Mutations in a minibinder against a DUF3562 domain-containing protein

The target is a DUF3562 domain-containing protein from Mycobacteriales.

Target sequence: MAAKTEEQVFTEIETRLTAKFADLPPARVTTVIDVARRQFADSTIRDFVPLLVERRAEEELARQLADDSAI

Starting binder sequence: SIRVEVNGVILEVGPVYDENGNPAIRYKVSAKGSDFQYIIDVVDDAKNNRFIIVLTDQDGGKYSKIYKDEDEQKRYAAELLQLALEEVRDFLQ

Every structure and binding outcome described here is a computational prediction, not a measurement.

The first mutant carries R75E, and the complex shows impaired predicted binding. Arg75, in the binder's helix, has no steady contact with the target, yet with glutamate there the binder cannot be placed with confidence. The charge reversal may matter, but the contacts do not explain the result.

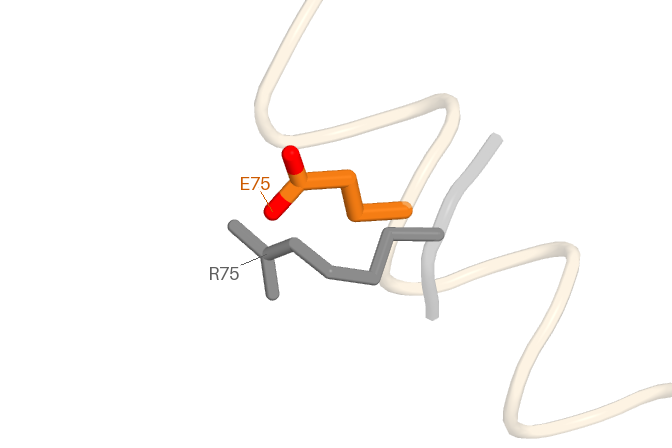
R75E is shown with the old side chain gray and the new one orange; target residues, blue in close-ups, are too distant to be drawn here. These views use one predicted model apiece and draw its polar contacts as dashes; the text goes by what most predictions agree on, which may be fewer bonds.

E79S is predicted to make the binder much looser than the starting design. Glu79, also in the helix, hydrogen-bonds to the target's Thr44, including its backbone, and rests against the target's Ile45. The mutant has no reliable binding position, plausibly because serine is too short to reach these partners.

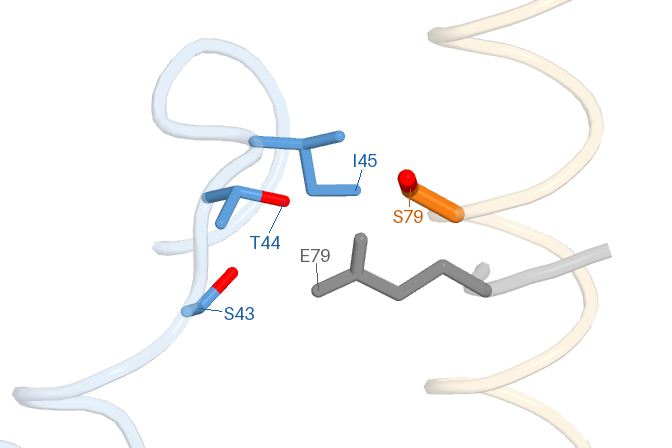
E79S is shown with target residues Ser43, Thr44 and Ile45.

With L80A in place, predicted binding falls sharply. The helix residue Leu80 lies against the target's Ile45 and Phe48. Alanine probably leaves a hollow beside these hydrophobic side chains, although the modelled complex is too uncertain to show it.

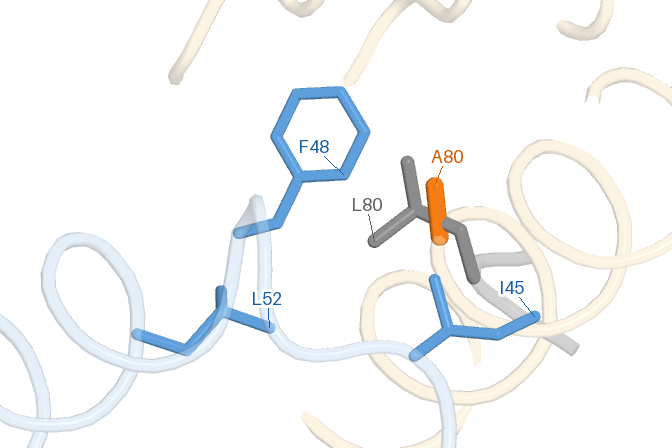
L80A is shown with target residues Ile45, Phe48 and Leu52.

D57L is computed to be strongly affinity-reducing. Asp57, on the binder's fifth strand, lies against the target's Arg55 and forms a salt bridge with it. Leucine has a similar shape but no charge to pair with arginine, which may be why no dependable complex emerges.

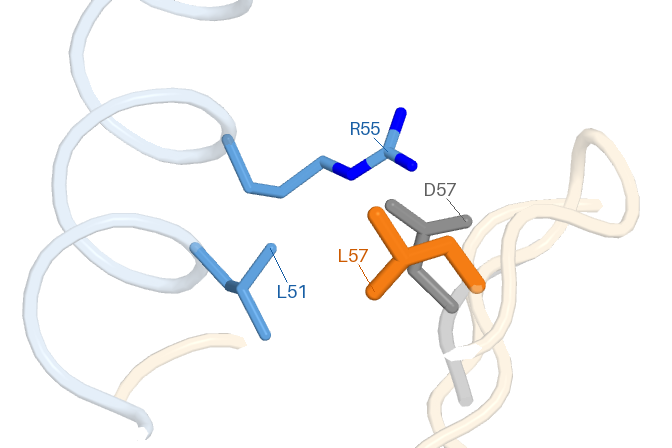
D57L is shown with target residues Leu51 and Arg55.

Following D90G, the complex shows greatly impaired predicted binding. Asp90, near the end of the binder's helix, touches the target's Arg56 and pairs with its charge. Glycine removes that side chain and tends to destabilize helices, and either effect could account for the mutant's uncertain placement.

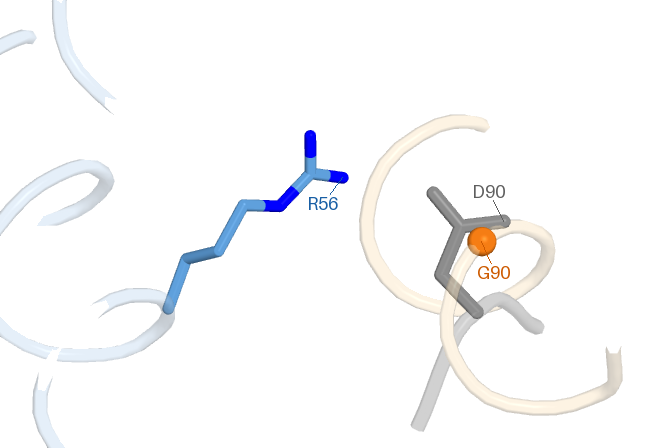
D90G is shown with target residue Arg56.

S64V is expected to give a much looser binder. Ser64, on the sixth strand, only grazes the target's Phe48, yet the valine mutant has no convincing position on the target. Valine usually suits strands, and the contacts leave so large a loss unexplained.

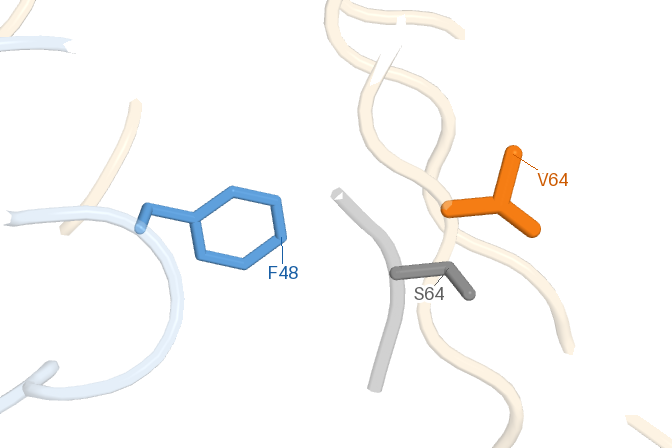
S64V is shown with target residue Phe48.

With L83F in place, modelled binding drops steeply. Leu83 reaches from the binder's helix into a hydrophobic patch formed by the target's Phe40, Ile45 and Leu52. Phenylalanine is also hydrophobic, so its larger, rigid ring is the likely problem, though there is no trustworthy structure to confirm crowding. The starting sequence remains the best design so far.

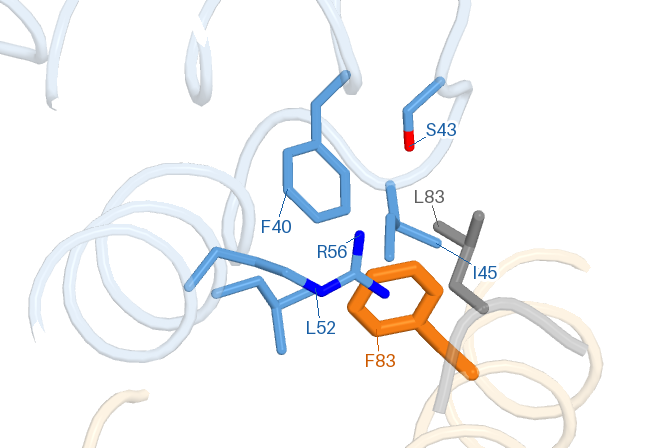
L83F is shown with target residues Phe40, Ser43, Ile45, Leu52 and Arg56.

Y76D is predicted to be strongly affinity-enhancing, and this mutant becomes the best design so far. Tyrosine and aspartate at this helix position both touch the target's Ile45, while elsewhere the binder's Asp57 gains contact with the target's Leu51. Aspartate is no natural partner for isoleucine, so the benefit may come from removing a bulky ring and letting the binder settle more closely.

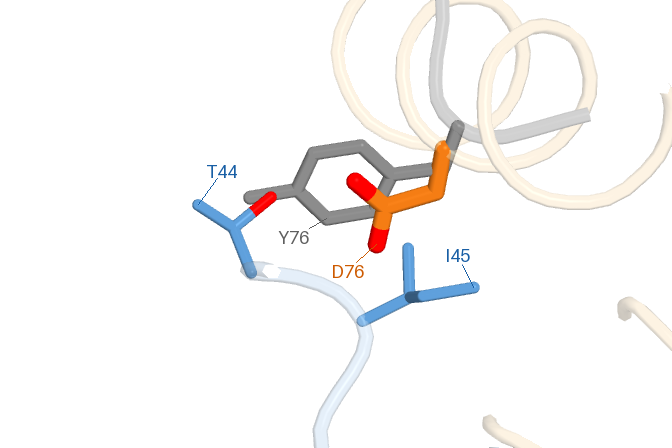
Y76D is shown with target residues Thr44 and Ile45.

Following D59E, made on top of Y76D, the complex shows improved predicted binding, and the mutation is kept. Either acid in this binder loop forms a salt bridge with the target's Arg55 while sitting near the like charge of its Glu58. The new contacts lie elsewhere: the binder's Phe36 meets the target's Arg55, and the binder's Glu79 hydrogen-bonds to the target's Ser43. This suggests a small shift in how the binder sits.

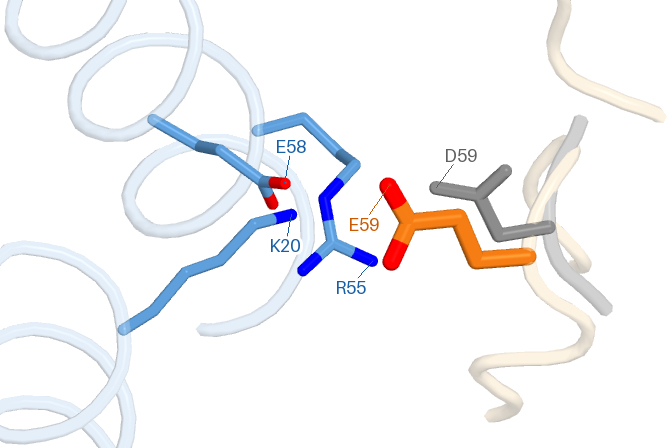
D59E is shown with target residues Lys20, Arg55 and Glu58.

Y63A is expected to make the binder tighter, and it joins Y76D and D59E in the best design so far. Tyr63, on the sixth strand, spreads across the target's Val9, Phe48, Pro50 and Leu51, whereas alanine touches only Phe48. More contact is not always better: the ring may have fitted awkwardly, though the contacts alone do not explain the gain.

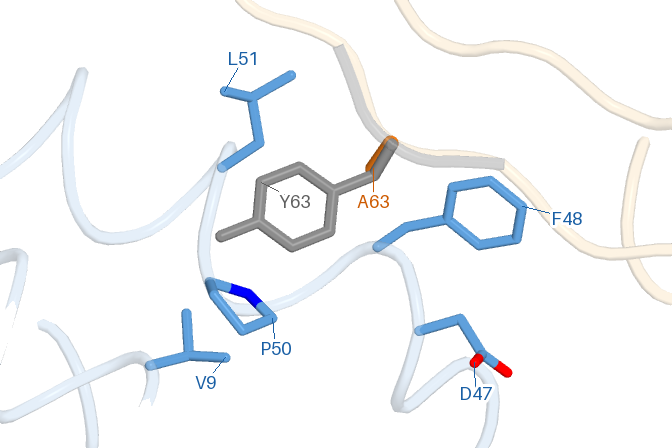
Y63A is shown with target residues Val9, Asp47, Phe48, Pro50 and Leu51.

With D57W in place, computed binding falls a long way. Tryptophan still lies against the target's Arg55, but loses aspartate's salt bridge to it and the contact with the target's Leu51. The binder's Glu59 also loses its bridge to Arg55 and no longer sits near the target's Glu58. A hydrogen bond gained between the binder's Glu79 and the target's Thr44 backbone does not compensate. Together with D57L, this suggests that position 57 needs a negative charge more than hydrophobic bulk.

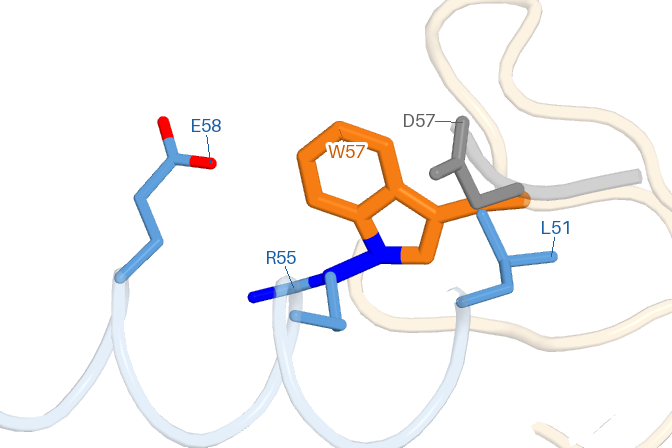
D57W is shown with target residues Leu51, Arg55 and Glu58.

F51W is modelled as affinity-neutral and is not kept. Neither phenylalanine nor tryptophan at this fifth-strand position makes steady contact with the target, so the larger ring presumably has little bearing on the interface.

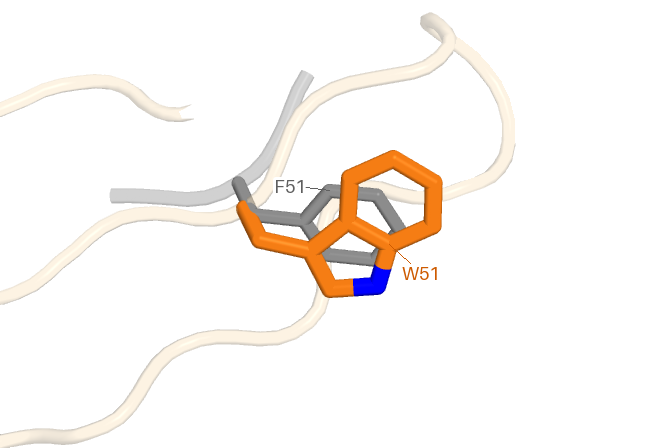
F51W is shown with no target residue near enough to be drawn.

Following Q58R, predicted binding is essentially unchanged, and the mutation is set aside. The binder's loop residue Gln58 just brushes the target's Arg55, while arginine forms a salt bridge with the target's Glu59. The binder's Glu79 also gains a hydrogen bond to the target's Thr44 backbone. An added salt bridge may only repay the cost of shedding water and ordering a flexible side chain.

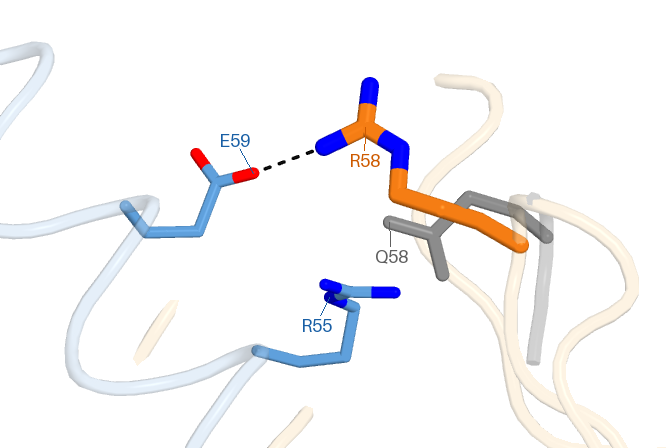
Q58R is shown with target residues Arg55 and Glu59.

L55Y is predicted to make the binder far looser than the best design so far. Leu55, on the fifth strand, nestles against the target's Phe48, Leu51 and Leu52, and tyrosine keeps those partners. The losses appear along the binder's helix: Leu83 leaves the target's Leu52, Glu87 leaves the target's Phe40, and Asp90 loses its salt bridge with the target's Arg56. The larger side chain probably pushes the target away from the helix.

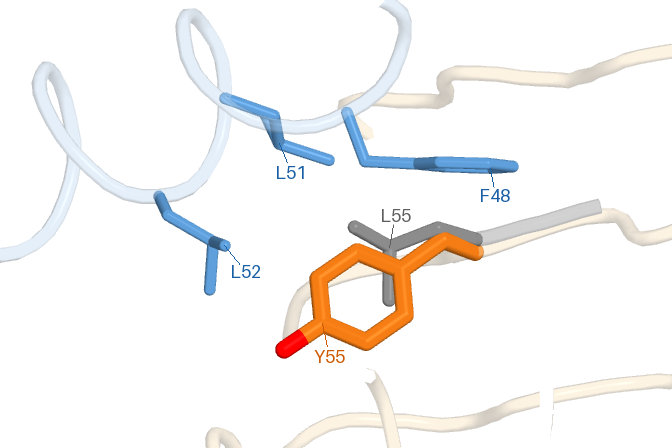
L55Y is shown with target residues Phe48, Leu51 and Leu52.

With G61M in place, modelled binding stays level, so glycine is retained. Like glycine, methionine at this sixth-strand position only skims the target's Leu51. The binder's Tyr38 gains contact with that leucine, to no evident benefit.

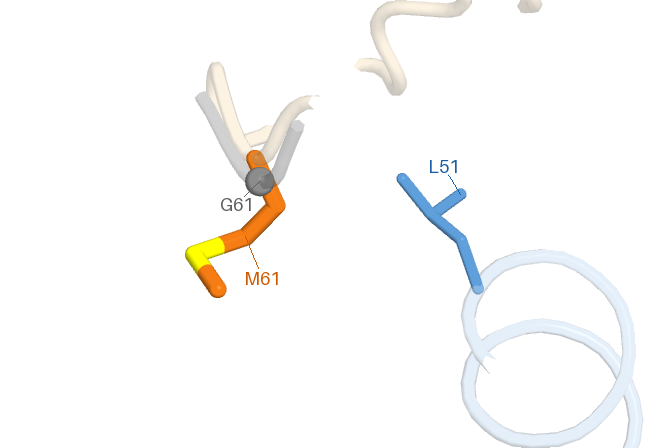
G61M is shown with target residue Leu51.

L55I is computed to be affinity-neutral and is not carried forward. Isoleucine keeps contact with the target's Phe48 and Leu51 but loses Leu52, while the binder's Tyr38 picks up Leu51. Set beside L55Y, this suggests that the site tolerates a reshaped aliphatic side chain of the same size much better than a large ring.

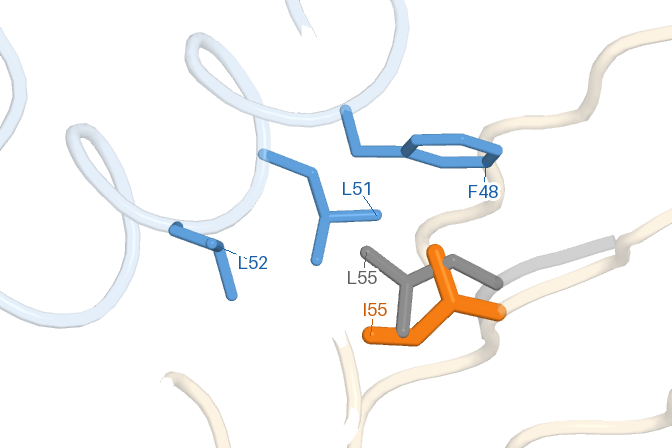
L55I is shown with target residues Phe48, Leu51 and Leu52.

Following F91Y, the complex shows about the same predicted binding, and phenylalanine stays. Both rings, near the end of the binder's helix, lie against the target's Glu59, and the added hydroxyl finds no new partner.

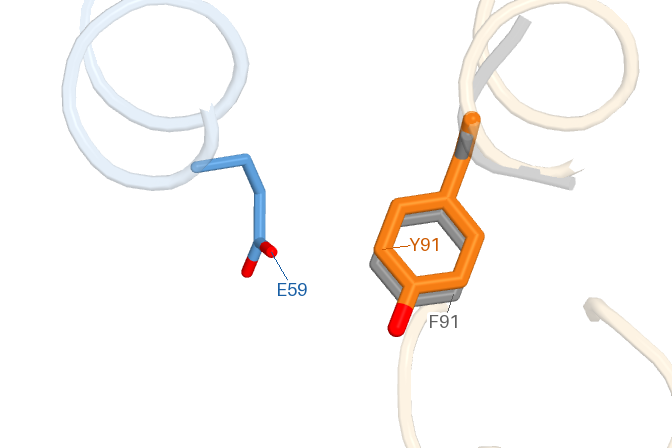
F91Y is shown with target residue Glu59.

E59D, which restores the binder's original loop residue, is expected to make it neither tighter nor looser, so glutamate remains. Both acids pair with the target's Arg55 and lie near its Glu58. Glutamate was favored while the binder still had Tyr63, so its advantage may depend on the surrounding sequence or reflect variation between predictions.

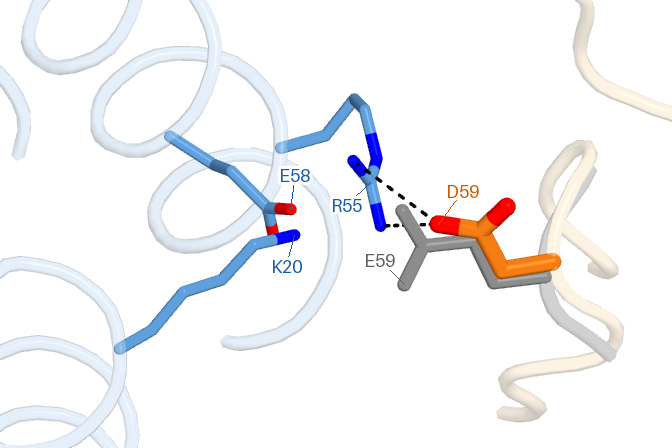
E59D is shown with target residues Lys20, Arg55 and Glu58.

The best design overall carries D59E, Y63A and Y76D. It is predicted to bind far better than the starting design, and its interface is modelled with confidence.

Final binder sequence: SIRVEVNGVILEVGPVYDENGNPAIRYKVSAKGSDFQYIIDVVDDAKNNRFIIVLTDQEGGKASKIYKDEDEQKRDAAELLQLALEEVRDFLQ

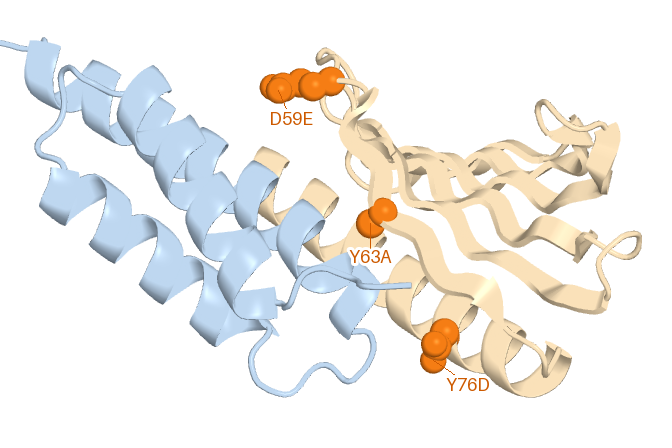
The whole final complex is shown with the target pale blue, the binder pale orange and the side chains changed by D59E, Y63A and Y76D as orange spheres.

The predictions favor a binder that covers the target's hydrophobic patch of Phe40, Ile45, Phe48, Leu51 and Leu52 with medium-sized aliphatic side chains. The binder's Ile53, Leu55, Leu80 and Leu83 fill this role, with Tyr38 alongside, and isoleucine also serves at position 55. At binder positions 63 and 76, the smaller alanine and aspartate, respectively, are preferred to tyrosine.

Around that patch, the predictions favor acidic side chains on the binder: Asp57 and either acid at position 59 for the target's Arg55, Glu87 and Asp90 for its Arg56, and Glu79 against the target loop containing Ile45. They argue against removing the acids at binder positions 57, 79 and 90, shrinking Leu80 to alanine, or putting aromatic rings at positions 55 and 83. R75E and S64V are also disfavored in the starting design, for reasons the contacts do not reveal.